Side-chain substitutions in a nanobody against an anti-sigma factor antagonist

A largely helical surface that mixes nonpolar side chains with small polar groups and exposed backbone poses a chemical problem: a binder must cover the greasy parts while replacing the hydrogen bonds that the polar parts would otherwise make with water. Here that surface belonged to an anti-sigma factor antagonist from unclassified Spirochaetota. Nothing was measured experimentally, and every structure and binding outcome was a computational prediction.

Target sequence: MDITISNQTDDMAIVSISGKFTIEDVHPFKDKTGPLIKDTMKTILMNLGEMEYIDSSGIGALILLTNSSKNLNIDLIIYNIQKEIMNVFKIAYLDKFFHIVPAAELKKAFPDIHL

Starting nanobody sequence: QVQLQESGGGLVQPGGSLRLSCAASGSIPFLEIIGWYRQAPGKQREPVAISVSGTYTIYAEPVKGRFTISRDNAQNKVYLQMNSLKPEDTAVYYCWLMLHDPGLQSWGQGTQVTVSS

Residues were numbered sequentially along each chain, without an antibody numbering scheme. The nanobody met the target with its framework and its variable loops, CDR1, CDR2 and CDR3. Each variant was built on and compared with the baseline, meaning the best design up to that point, and its substitutions were carried forward only if it scored above that baseline.

1. The substitution I58→A shortened a CDR2 isoleucine that rested against target N67 and F97. The variant scored about level with the baseline, which stayed unchanged. Alanine still reached both residues, and binder H100 gained a backbone hydrogen bond to target S56. The extra bulk of isoleucine apparently contributed little in this setting.

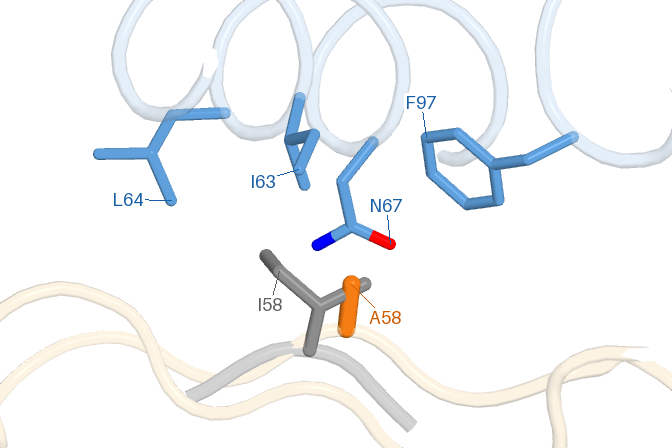
Binder I58→A near target I63, L64, N67 and F97, with the old side chain gray, the new one orange and target residues blue. These views use one predicted model apiece and draw its polar contacts as dashes; only those that persist from model to model count as bonds in the text.

2. I58→A was next paired with W96→Y in CDR3, where the tryptophan lay against target A92. Together they scored below the baseline. Tyrosine kept the A92 contact, while the alanine only grazed target I63 and N67. Since I58→A alone had been neutral, the smaller aromatic ring was probably responsible, either by itself or in combination with the alanine.

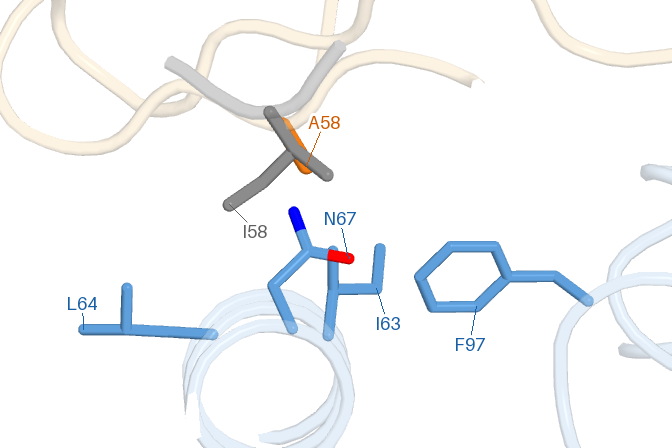
Binder I58→A in the paired variant, with target I63, L64, N67 and F97.

3. M98→T replaced a CDR3 methionine that nestled against the target's helical residues S56 and I59. This variant scored far below the baseline. No reliable bound arrangement was predicted, so there were no new contacts to interpret. Threonine is short, branched and polar, and plausibly could not fill the space that methionine had occupied.

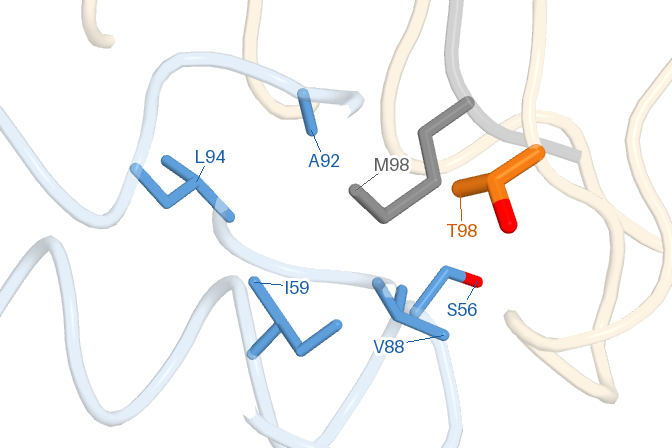
Binder M98→T, shown with target S56, I59, V88, A92 and L94.

4. M98→S put serine in place of the same methionine, beside target S56 and I59. It scored far below the baseline, and again the nanobody could not be placed with confidence. Serine lacks threonine's branch, so the loss of nonpolar reach was a likelier explanation for both results than branching.

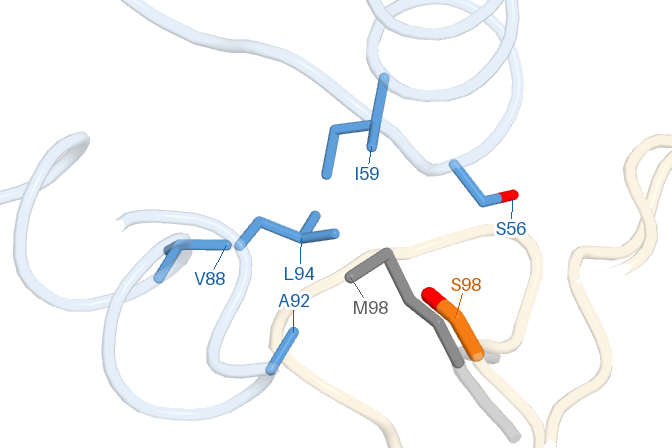
Binder M98→S, shown with target S56, I59, V88, A92 and L94.

5. One position along CDR3, L99→P changed a leucine that only brushed target S56. Scoring above the baseline, this variant took its place. Proline made a backbone hydrogen bond to S56, and binder I58 exchanged its contact with target F97 for one with I63. Proline's ring restricts the backbone and may have held the loop in a shape that presented its carbonyl oxygen to the target.

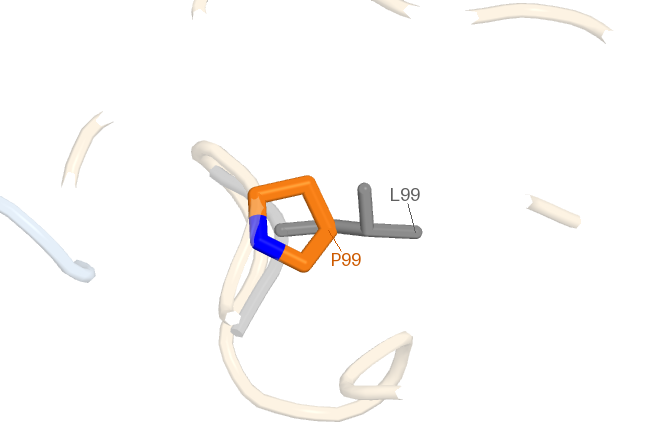
Binder L99→P, with no target residue near enough to be drawn.

6. E32→N altered a CDR1 glutamate that touched target S56, while I58→Q altered the isoleucine now lying along target I63, L64 and N67. The pair scored below the baseline. Asparagine scarcely reached S56, and glutamine touched and hydrogen-bonded to N67 but left I63 and L64. The new bond may not have repaid the lost nonpolar contact, although neither substitution was tested alone.

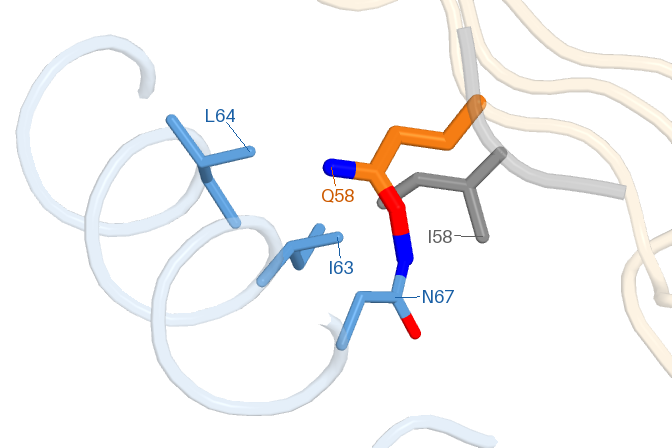
Binder I58→Q beside target I63, L64 and N67.

7. Q105→M exchanged a CDR3 glutamine that hydrogen-bonded to the backbone of target V88 and A92 and leaned on I91. The result scored below the baseline. Methionine lay against I91 and A92, but the hydrogen bonds were gone. The two side chains are similar in length, which suggested that glutamine's amide was the valuable feature.

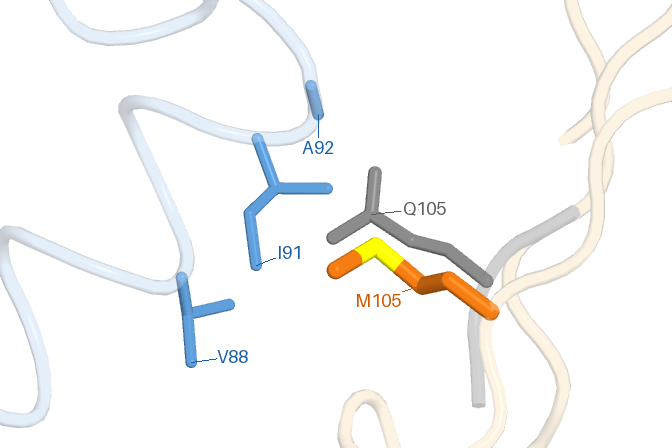
Binder Q105→M beside target V88, I91 and A92.

8. E32→R and I58→S together changed the glutamate next to target S56 and the isoleucine on target I63, L64 and N67. This combination scored far below the baseline. Its placement on the target was too uncertain for contacts to explain the result. The charge reversal, the loss of nonpolar surface or both could have been at fault.

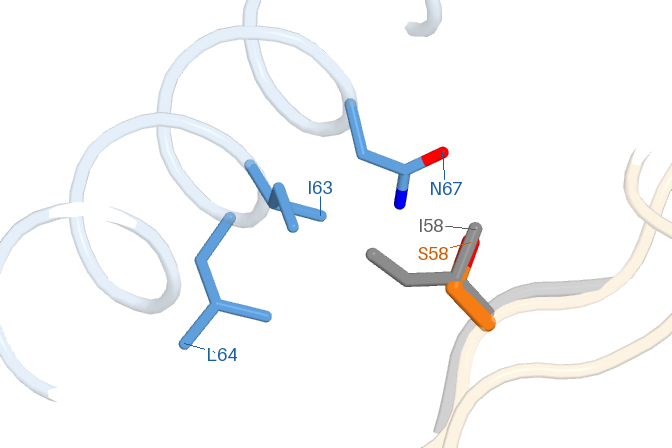
Binder I58→S near target I63, L64 and N67, with the variant overlaid on the earlier design's pose.

9. In CDR2, Y56→E replaced a tyrosine that sat against target L64. The variant scored far above the baseline and was carried forward. Glutamate kept the L64 contact and formed a salt bridge with target K30. Elsewhere, binder I58 traded target L64 for F97, and binder Q105 settled against target A92. The gain probably came from pairing with the lysine's positive charge while still covering part of the leucine.

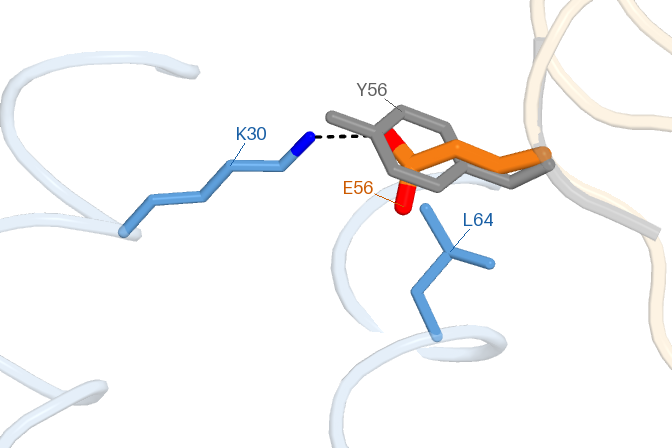
Binder Y56→E with target K30 and L64.

10. H100→R and P102→G were made together in CDR3. The histidine had touched target D55 and formed backbone hydrogen bonds with S56, and the proline had fitted against target D55, I59 and V88. The variant scored far below the baseline. Arginine reached target I23 and kept a bond to S56, but the backbone-to-backbone link disappeared. Glycine merely skimmed target Y53, while binder L33's predecessor in the sequence, I33, picked up target G60. The loop had probably lost its close fit, though the cost could not be divided between the substitutions.

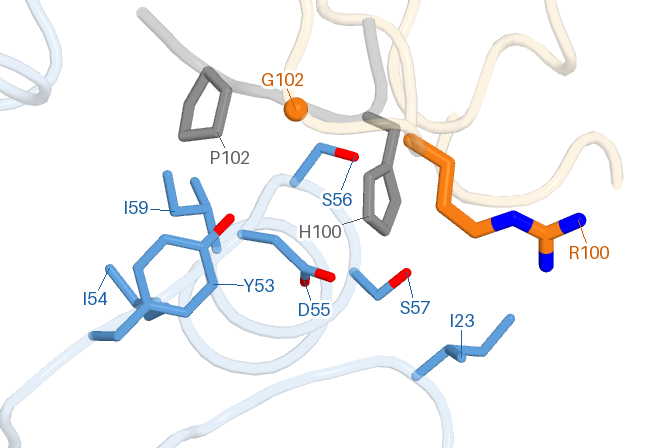
Binder H100→R and P102→G among target I23, Y53, D55, S56 and I59.

11. M98→F put an aromatic ring where methionine met target S56 and I59. It scored far below the baseline. Phenylalanine kept both contacts, but binder P102 lost target I59, binder Q105 lost its bond to target A92, and binder I58 shifted from target F97 to L64. The rigid ring seemed to disturb its neighbors, implying that this position needed a particular shape as well as nonpolar character.

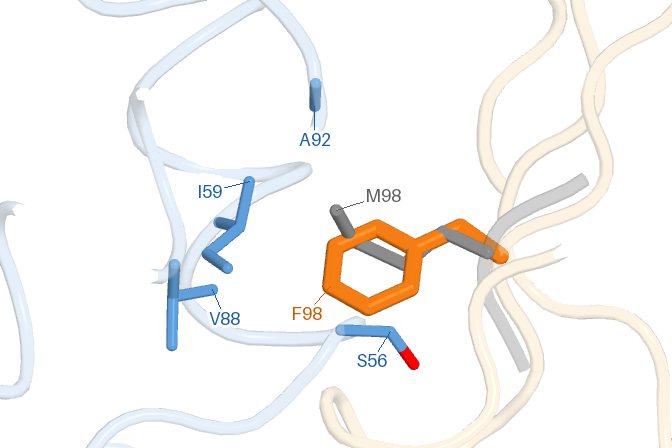
Binder M98→F with target S56, I59, V88 and A92.

12. Q105→R replaced the glutamine that bonded to the backbone of target V88 and A92 and touched I91 and A92. With arginine, the design scored far below the baseline. Of those contacts only I91 remained, and binder I33 lost touch with target S56. Arginine can donate hydrogen bonds, but its longer, charged side chain presumably could not reproduce the amide's geometry.

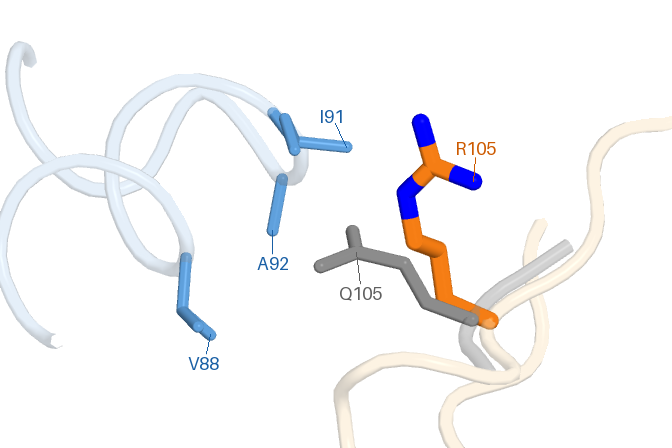
Binder Q105→R next to target V88, I91 and A92.

13. I33→Y enlarged a CDR1 residue lying on target S56 and I59, and I58→P changed the one on target I63, N67 and F97. The combination scored far below the baseline. Tyrosine contacted target S56, S57 and G60 and hydrogen-bonded to S57, but left I59. Proline swapped F97 for target L64. Binder I50 gained target I63, while binder W107 lost a hydrogen bond to the backbone of target I91. Either the bulky tyrosine or the constrained proline may have shifted the wider interface.

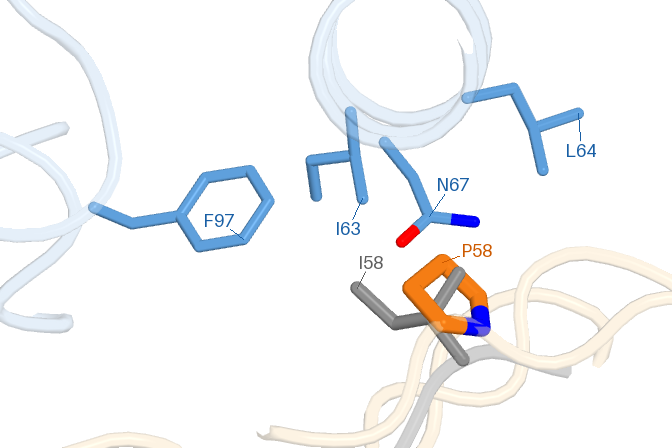
Binder I58→P with target I63, L64, N67 and F97.

14. E56→P exchanged the glutamate that paired with target K30 and touched L64. This design scored below the baseline. Proline made no lasting contact with the target, and the packing of binder I33 on target S56 and of binder Q105 on target A92 was lost. The result fitted the idea that this position benefited from reach and negative charge, though proline may also have altered the loop.

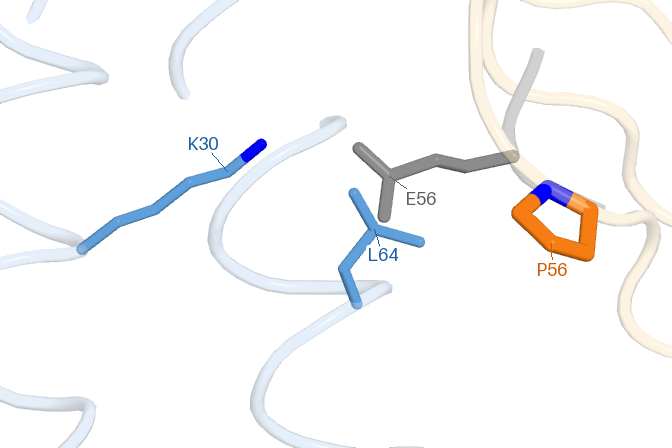
Binder E56→P with target K30 and L64.

15. E32→N was combined with M98→N, changing the glutamate at target S56 and the methionine on S56 and I59. The two together scored far below the baseline. Binder N32 hydrogen-bonded to target S57 and binder N98 to target S56, but position 98 no longer covered I59, and binder Q105 stopped packing against target A92. As in the other polar replacements of M98, lost nonpolar contact was a likely cost, although E32→N could have contributed.

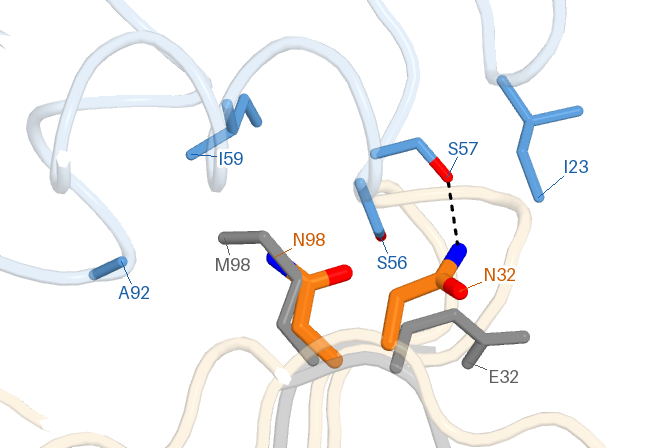
Binder M98→N and E32→N among target I23, S56, S57, I59 and A92.

16. Q105→W placed tryptophan where glutamine had engaged target V88, I91 and A92. The variant scored far below the baseline. The ring touched I91 and A92 without glutamine's backbone bonds. Binder W96 gained a bond to the A92 backbone and contact with target L94, and binder I33 reached target G60. However, the salt bridge to target K30 broke, binder Y37 no longer packed against A92, and binder I58 left target I63. Accommodating so large a ring probably displaced the nanobody.

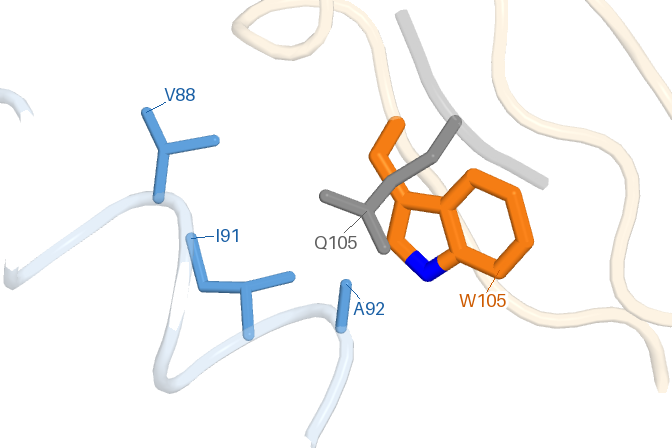
Binder Q105→W against target V88, I91 and A92.

17. In CDR1, L31→G removed a side chain with no persistent target contact, and I33→L reshaped the one on target S56 and I59. The pair scored above the baseline and became the new one. Glycine lightly touched target S56 and S57, while leucine kept S56 and I59 and added G60. Binder H100 lost a backbone hydrogen bond to target S56 but retained the backbone-to-backbone link. Leucine may have fitted the helix better, or glycine may have relaxed the loop, but their effects were not separated.

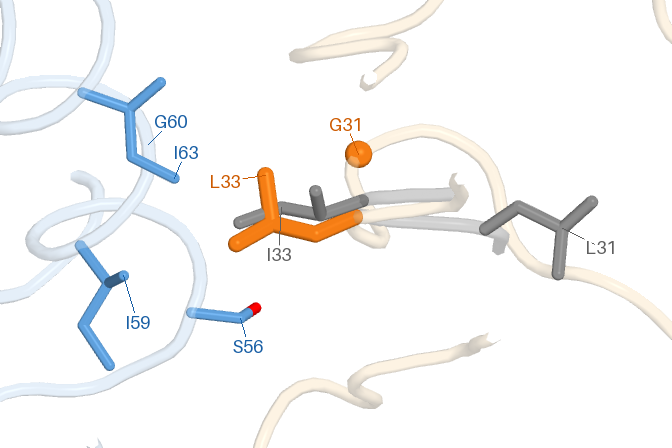
Binder I33→L and L31→G with target S56, I59, G60 and I63.

18. P102→G, this time alone, replaced the proline resting on target D55, I59 and V88. It scored below the baseline. Glycine made only glancing contact with target Y53. Binder P99 and H100 lost their backbone bonds to target S56, and H100 stopped packing against D55. The proline therefore seemed both to supply contact surface and to hold the neighboring backbone in position.

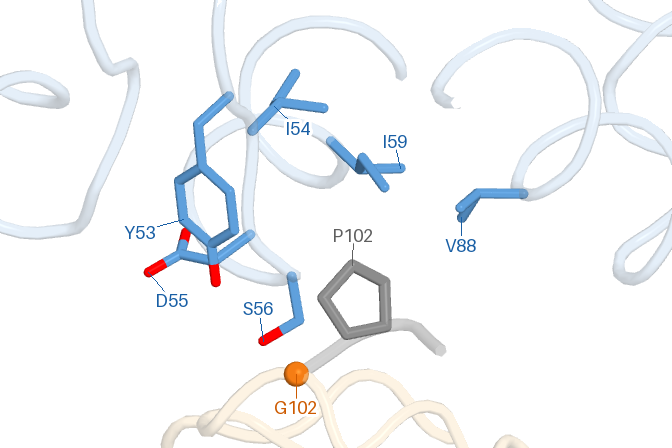
Binder P102→G among target Y53, D55, S56, I59 and V88.

The best design overall was variant 17, which carried L31→G, I33→L, Y56→E and L99→P. It scored far above the starting nanobody, and its interface was predicted with confidence.

Final sequence: QVQLQESGGGLVQPGGSLRLSCAASGSIPFGELIGWYRQAPGKQREPVAISVSGTETIYAEPVKGRFTISRDNAQNKVYLQMNSLKPEDTAVYYCWLMPHDPGLQSWGQGTQVTVSS

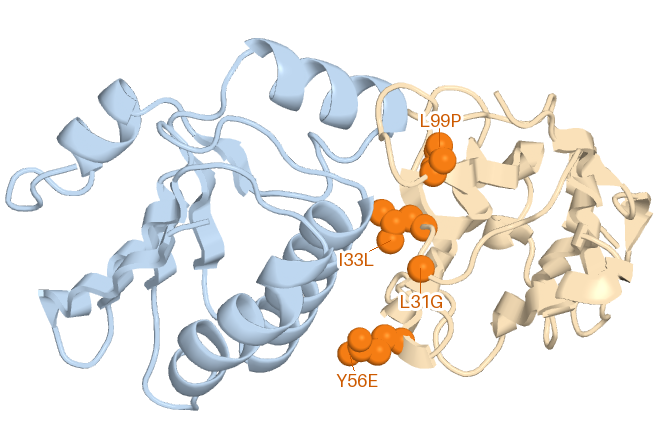
The whole final complex, with the target pale blue, the binder pale orange and side chains that differ from the start shown as orange spheres.

Against this target, the predictions favored nonpolar side chains of moderate size over target S56, I59 and G60, namely methionine at binder position 98 and leucine at 33, the latter tested only together with glycine at 31. They favored prolines at binder 99 and 102, which probably kept the CDR3 backbone aligned with target S56. Polar groups did best where they had well-placed partners: glutamate at binder 56 for target K30, and glutamine at binder 105 for the backbone of target V88 and A92. Binder Y37, R45, W96 and W107 covered the region around target A92 and Y93, though none was varied alone, and binder position 58 tolerated alanine in the starting design.

The predictions argued against short polar residues or phenylalanine at binder 98, glycine at 102, proline at 56, and methionine, arginine or tryptophan at 105. They also disfavored variants that gained new hydrogen bonds while giving up packing on target I59 or I63.